# Editing a nanobody against a DUF2188 protein

The target is a DUF2188 domain-containing protein from Alphaproteobacteria, and the sequence here may be just one domain of it. The binder is a 121-residue nanobody, numbered sequentially along its chain rather than by an antibody scheme.

Target sequence: MKDVQLQVQPASGGWWIECDPPIEPTFFHSGARAETVARNLAIHLSGAGHDVRVLIEDRANQGVATQRYFAL

Starting nanobody: EVQLVESGGGTVQPGGSLRLSCEVSGTIVSRSVAGWDRQAPGKQRELVATIFPRGATRYADSVKGRFAISRDKDKNTVYLEMNNLKPEDTAVYYCDVFDLYAPDLDELASWGQGTQVTVSS

Here is the predicted structure of the unmutated complex.
Amino acid sequence: MKDVQLQVQPASGGWWIECDPPIEPTFFHSGARAETVARNLAIHLSGAGHDVRVLIEDRANQGVATQRYFAL
Amino acid sequence: EVQLVESGGGTVQPGGSLRLSCEVSGTIVSRSVAGWDRQAPGKQRELVATIFPRGATRYADSVKGRFAISRDKDKNTVYLEMNNLKPEDTAVYYCDVFDLYAPDLDELASWGQGTQVTVSS
């Protein structure tokens, strides 16, 4: 059951977080920071009752990590 | 410091309506993921509604078509319009916000203290 999907993607000069449903473009100079913020958002939303998936990409746009945060 | 103050709760008869408000200071609601959840006595806290920065909304199945989440950028406030209220909607309602731009990680998520809604039979 997909409710919210977060994707940490590379871009020129940094990293960004995509979300479905859409959020404002959220750009970070650090991939570690982008990943941390995305995971914290997933924890927050799953604690509220959403079913959340996080996908982390590398610089070649390959998925290198995925995590599912189930609604409690 | 982020502060969320919920108001608008009260006691209503079945079929009634209420509007909850969550006034936010210390962060910007329009760039945040904002939501409402609720907890009835002896129950687990459950999702009610979420609004995302670009305007998309998500609702629990139990409230779809009856509740509407919205926000007011100028007042930095999140609302929950509740219509056709039922006894099973009785709960403490909490608002929450997640600010993707918060400078400290422990300031990303913030919660209110709750407002009581009672639907008496």

The site on the target includes a helix face running from Arg33 to Ala48, a loop from Pro21 to Pro25, and nearby strand residues such as Val4, Cys19 and Thr26. The nanobody's CDR2 lies against the loop, while CDR3 mostly follows the helix.

Every structure and every effect on binding below is a computational prediction, not a measurement. Each design edits the best nanobody so far, called the template, and is compared with it.

1. V33I in CDR1 and V97L in CDR3 are together predicted to be helpful. The binder's Val33 only grazes the target's Ile23, Leu41 and Leu45, whereas the longer Ile33 settles against Ile23 and Leu41. Leu97, like the valine before it, just brushes the target's His44. Better hydrophobic filling at position 33 is a plausible explanation, though neither edit is tested alone. Both enter the template.

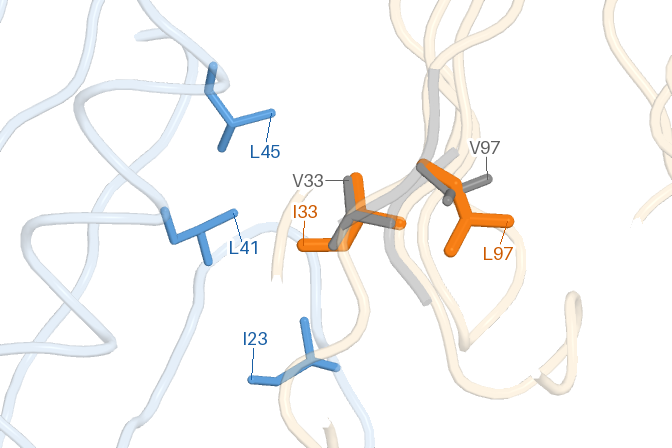
V33I and V97L near the target's Ile23, Leu41 and Leu45, with old side chains in gray, new ones in orange and target residues in blue. Here and below, any dashes link polar atoms that lie close in one sampled model; only those that persist from model to model count as bonds in the text.

2. R54D, in CDR2, is predicted to be very harmful. The template's Arg54 rests against the target's Pro22 and Ile23 and forms a salt bridge with Glu24. With aspartate, no reliable binding arrangement emerges. A short, negative side chain probably covers the loop poorly and is repelled by Glu24.

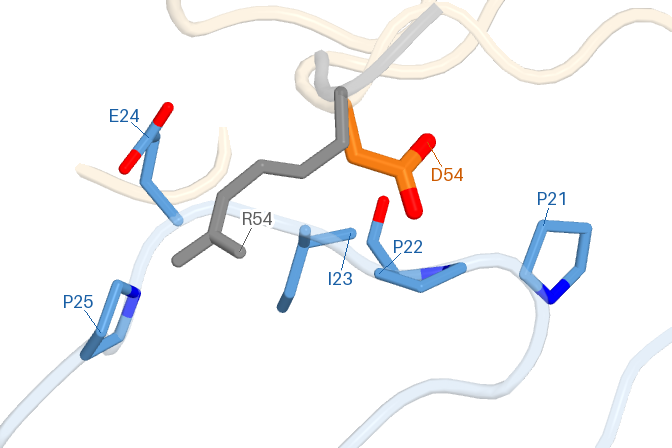
R54D laid onto the template's pose, beside the target's Pro22, Ile23 and Glu24.

3. R54K is predicted to be harmless, with no real gain either. Lys54 lies along the target's Pro22, Ile23 and Glu24 but does not make arginine's salt bridge. That suggests the bridge is dispensable when a long side chain still covers the loop. The template keeps arginine.

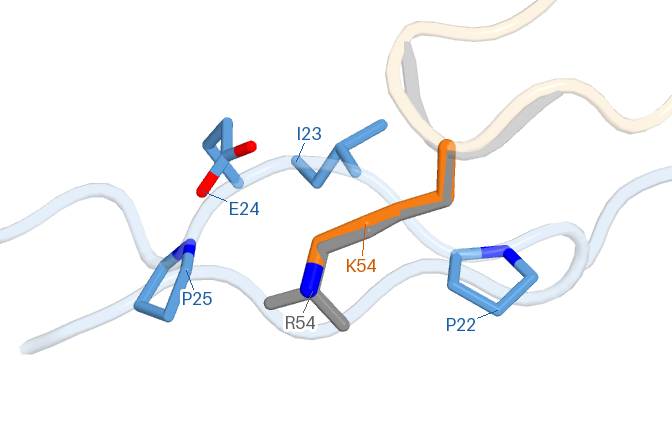
R54K beside the target's Pro22, Ile23, Glu24 and Pro25.

4. Pairing F52L in CDR2 with Y101S in CDR3 is predicted to be severely harmful, and the binder's placement becomes uncertain. In the template, Phe52 covers the target's Val4, Cys19 and Pro21, and Tyr101 hydrogen-bonds to the backbone of the target's Pro25. Leucine offers less surface, and serine has far less reach than tyrosine. Either change could be responsible.

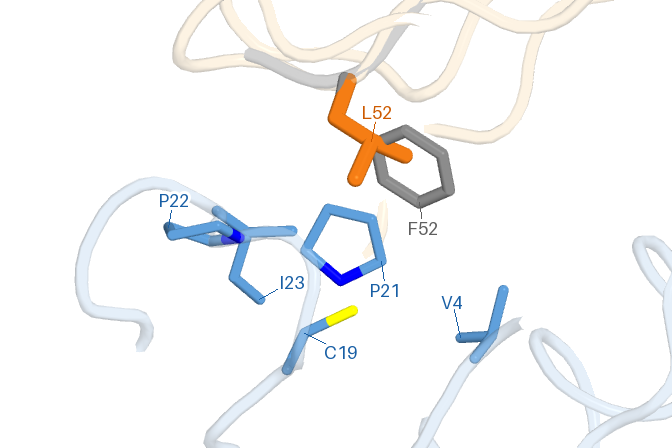
F52L laid onto the template's pose, near the target's Val4, Cys19 and Pro21.

5. A56M, in CDR2, is predicted to be harmful. Both the binder's alanine and the methionine replacing it touch the target's Pro21, so the contacts do not explain the decline. The larger side chain finds no new partner, and alanine stays.

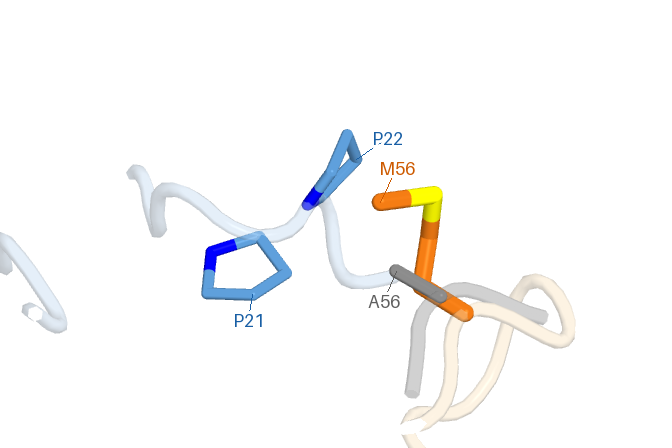
A56M next to the target's Pro21 and Pro22.

6. The CDR3 edits D96S and F98L are together predicted to be very harmful. The template's Asp96 hydrogen-bonds to the target's His44, while Phe98 spreads across Asn40, Leu41 and His44 on the helix. With both side chains smaller, the nanobody has no convincing placement. The pair may weaken polar and nonpolar contact around His44 at once, but their shares cannot be separated.

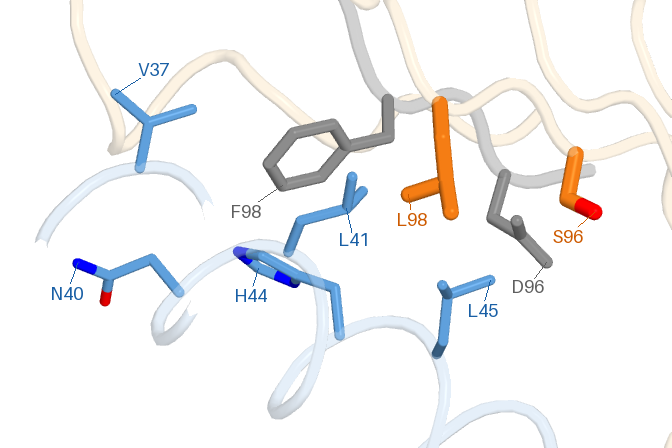
F98L and D96S facing the target's Asn40, Leu41 and His44.

7. For L100W with L108D, both in CDR3, the prediction is strongly harmful, with no dependable model of the complex. The template's Leu100 touches the target's Ile23, and Leu108 leans on the target's Val37 and Asn40. Tryptophan may be too bulky for the first spot, and aspartate would bring a charge up against a valine at the second.

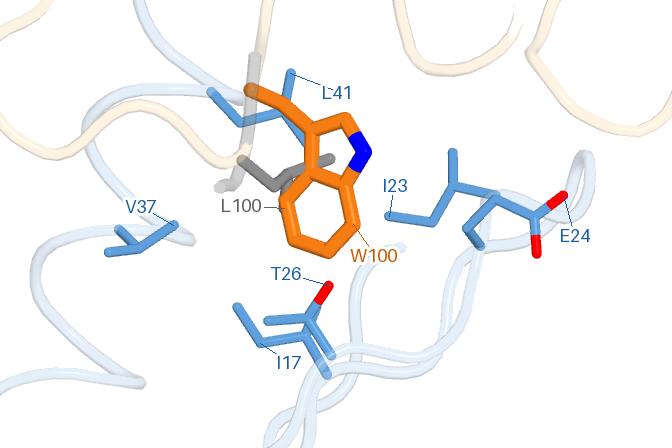
L100W among the target's Ile17, Ile23, Thr26, Val37 and Leu41.

8. I33R in CDR1 plus A109L in CDR3 is predicted to be very harmful, leaving it unclear how the proteins would meet. The template's Ile33 sits against the target's Ile23 and Leu41, a greasy setting that should suit arginine poorly. Its Ala109 is already in contact with the target's His44, so leucine might crowd that ring. Either or both could matter.

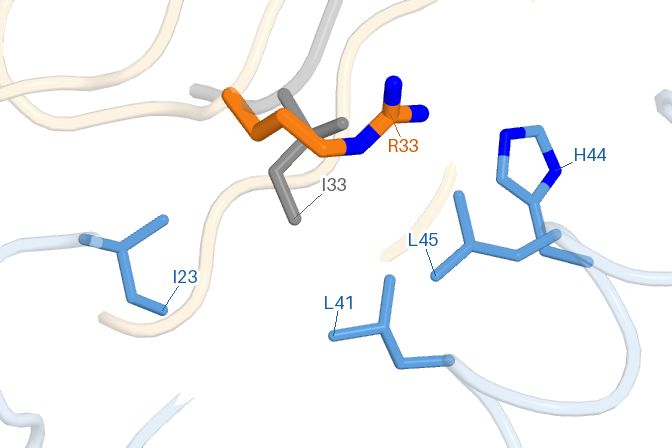
I33R near the target's Ile23, Leu41, His44 and Leu45.

9. L100H on its own is predicted to be severely harmful. The binder's Leu100 contacts the target's Ile23, with Ile17, Val37 and Leu41 nearby, and with histidine the nanobody no longer docks convincingly. This largely nonpolar hollow between loop and helix seems to suit an aliphatic side chain much better than a polar ring.

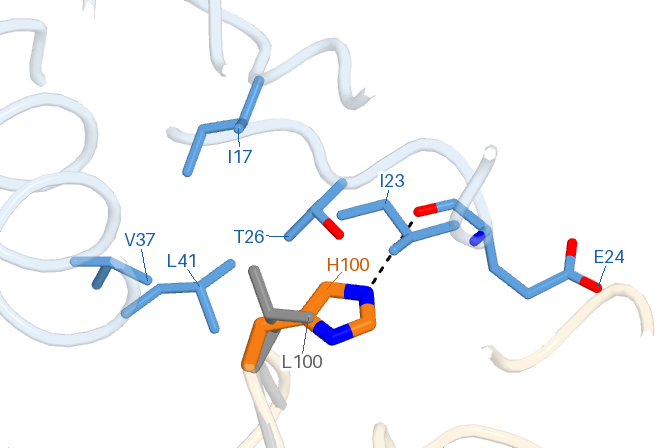
L100H among the target's Ile17, Ile23, Val37 and Leu41.

10. F52W in CDR2, combined with D104Y in CDR3, is predicted to be harmful. Trp52 keeps the target's Cys19 and picks up Ile23, but gives up phenylalanine's contacts with Val4 and Pro21. Asp104 only skims the target's Arg33, and Tyr104 finds no lasting partner. The binder's Thr50 also loses its hydrogen bond and other contact with the target's His50, and its Leu47 leaves the target's Gly49. The larger ring may nudge this side of the nanobody away, though D104Y could contribute.

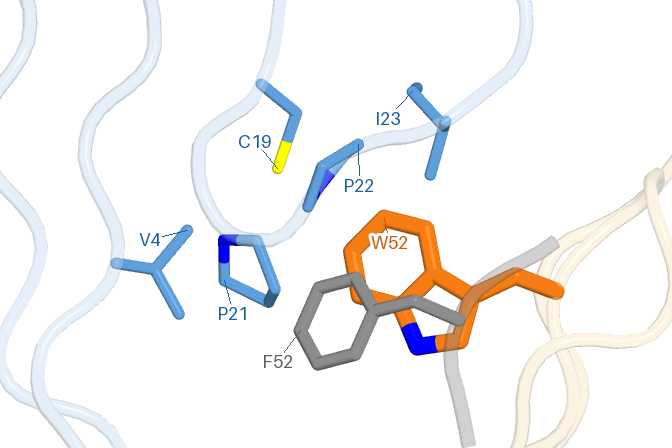
F52W near the target's Val4, Cys19, Pro21 and Ile23.

11. P53S, in CDR2, is predicted to be helpful. Ser53 keeps proline's contact with the target's Ile23, touches Glu24 and hydrogen-bonds to that residue's backbone. Elsewhere, the binder's Arg54 gains a backbone-to-backbone hydrogen bond with the target's Pro22, while its Phe52 and Leu100 reach the target's Ile23 and Ile17, respectively. Serine can donate hydrogen bonds and is less rigid than proline, which may let CDR2 fit the loop more closely. The edit joins the template.

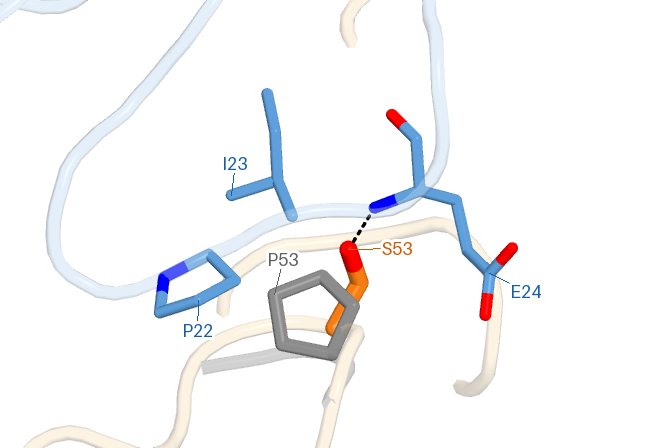
P53S beside the target's Pro22, Ile23 and Glu24.

12. R54H is predicted to be harmful. His54 still meets the target's Pro22 and Ile23, but lacks arginine's contact with Glu24 and the backbone hydrogen bond to Pro22. The binder's Ala56 and Leu100 also lose the target's Pro21 and Ile17, respectively. A compact ring apparently follows this loop less well than the flexible chain of arginine or lysine.

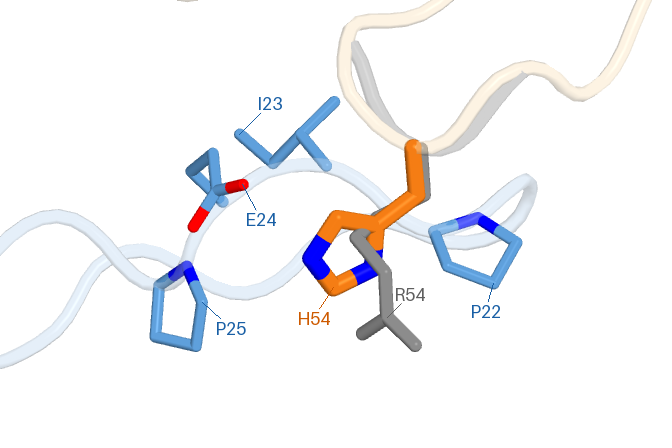
R54H beside the target's Pro22, Ile23, Glu24 and Pro25.

13. Together, R54L in CDR2 and A109S in CDR3 are predicted to be helpful. Leu54 covers the target's Pro22, Ile23 and Glu24 without a charge or the backbone hydrogen bond. Ser109 keeps alanine's contact with the target's His44 and adds a hydrogen bond to it. The binder's Phe98 gains the target's Val37, while its Ser53 lies less closely against Glu24 and its Ala56 leaves Pro21. The benefit could come from either edit, but a positive charge at position 54 appears unnecessary. Both are carried forward.

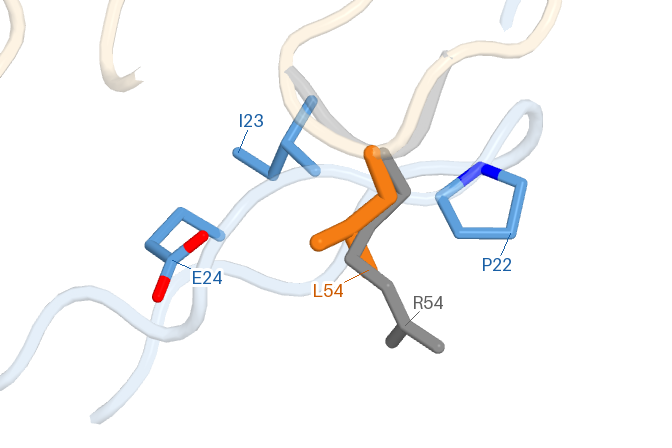
R54L against the target's Pro22, Ile23 and Glu24.

14. S53P, which restores the starting residue, is predicted to be harmful. Proline still touches the target's Ile23 but cannot supply serine's hydrogen bond to the Glu24 backbone. The binder's Phe52 loses the target's Ile23, and its Leu100 loses Val37. This mirrors design 11 and supports serine's value with either arginine or leucine next door.

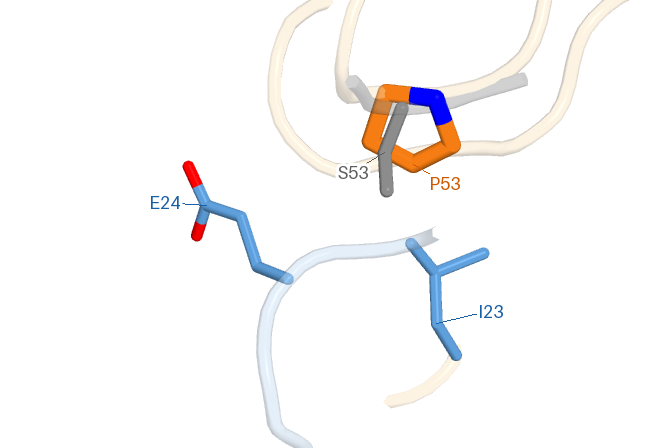
S53P beside the target's Ile23 and Glu24.

15. The CDR3 pair F98I and L108P is predicted to be very harmful, and no trustworthy binding geometry remains. The template's Phe98 spans the target's Val37, Asn40, Leu41 and His44, with Leu108 also against Val37 and Asn40. Isoleucine lacks the broad ring, and proline may distort the CDR3 backbone. As in design 6, the loss cannot be pinned on position 98 alone.

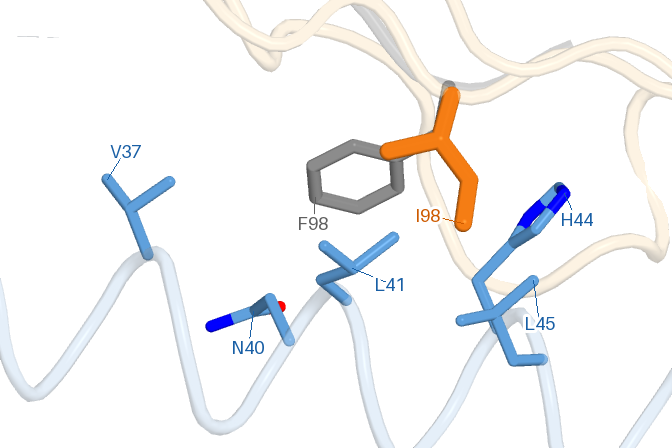
F98I laid onto the template's pose, facing the target's Val37, Asn40, Leu41 and His44.

16. F52M in CDR2 with L100S in CDR3 is predicted to be strongly harmful. The template's Phe52 covers the target's Val4, Cys19, Pro21 and Ile23, and its Leu100 meets Ile23, Thr26 and Val37. The edited nanobody cannot be placed with any certainty. A small, polar residue at position 100 may be enough to explain this, given design 9, so methionine's own effect is unknown.

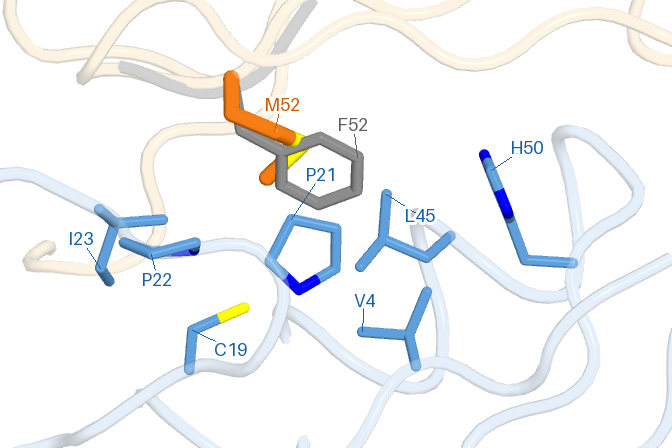
F52M laid onto the template's pose, near the target's Val4, Cys19, Pro21 and Ile23.

17. Combining S53R in CDR2 with P103D in CDR3 is predicted to be harmful. Arg53 touches the target's Ile23 and forms a salt bridge with Glu24, but serine's hydrogen bond to the Glu24 backbone disappears. Asp103 keeps the hydrogen bond that proline's backbone makes to the target's Arg33, while the binder's Leu100 loses the target's Val37. The new salt bridge seems not to offset the pair's costs, whichever edit causes them.

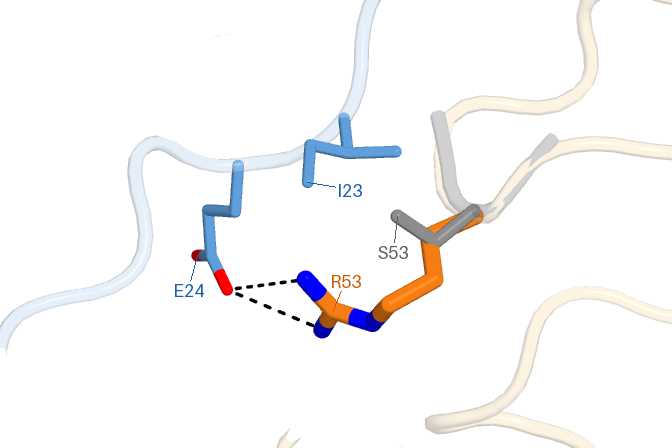
S53R beside the target's Ile23 and Glu24.

18. L54M in CDR2 and S109H in CDR3 are jointly predicted to be very harmful. Met54 keeps leucine's contacts with the target's Pro22, Ile23 and Glu24 and adds a backbone hydrogen bond to Pro22. His109 touches the target's His44 without serine's hydrogen bond. The binder's Trp111 loses His44 and its Phe98 loses Val37, although its Phe52 and Leu100 gain the target's His50 and Leu41, respectively. Crowding around His44 is the likelier cause, but the edits are not tested separately.

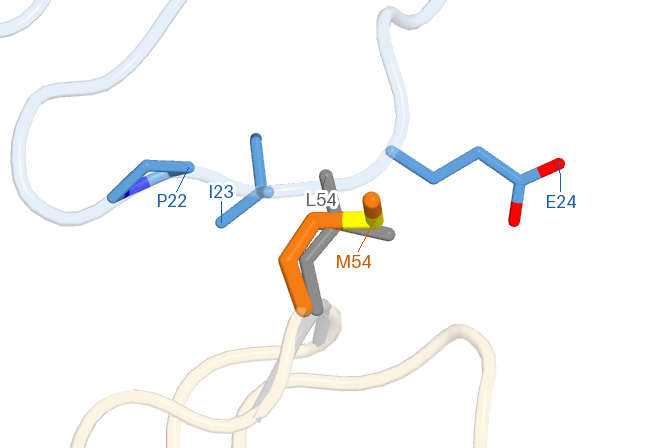
L54M against the target's Pro22, Ile23 and Glu24.

The best nanobody overall is design 13, which carries V33I, P53S, R54L, V97L and A109S. It is predicted to bind far better than the starting sequence, though confidence in its modelled interface is only moderate.

Final nanobody: EVQLVESGGGTVQPGGSLRLSCEVSGTIVSRSIAGWDRQAPGKQRELVATIFSLGATRYADSVKGRFAISRDKDKNTVYLEMNNLKPEDTAVYYCDLFDLYAPDLDELSSWGQGTQVTVSS

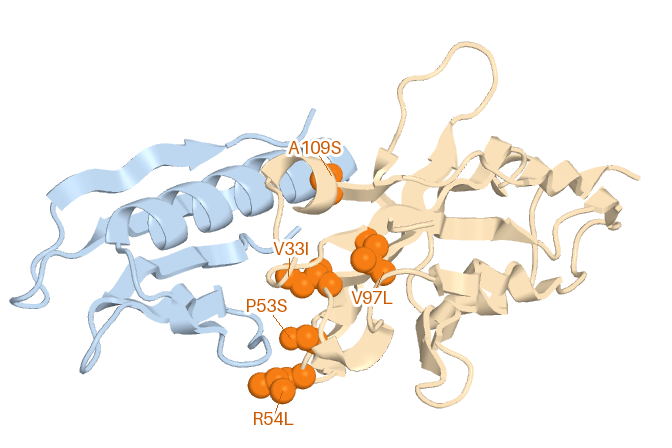
The whole final complex, with the target in pale blue, the binder in pale orange and side chains that differ from the start as orange spheres.

So what does this target want? The predictions favor hydrophobic side chains around its Ile23 and the neighbouring helix: isoleucine at binder position 33, phenylalanine at 52 and 98, and leucine at 100 and 108. Of these, only Leu100 is tested by a single edit, so the others are less certain.

Along the target's loop, they favor serine at binder position 53 to hydrogen-bond to the Glu24 backbone, and leucine at 54, where the long chains of arginine and lysine also serve. The best design keeps a small Ala56, and a Tyr101 that reaches the backbone of the target's Pro25. At the target's His44, it uses hydrogen bonds from Asp96 and Ser109, with Phe98 and Trp111 alongside.

The predictions argue against proline at binder position 53, aspartate or histidine at 54, methionine at 56 and histidine at 100. Paired edits also advise caution with a charge at 33 or 108, bulk at 109, and replacing the aromatic residues at 52, 98 and 101. Close fit and well-placed hydrogen bonds appear to matter more here than a salt bridge to the target's Glu24.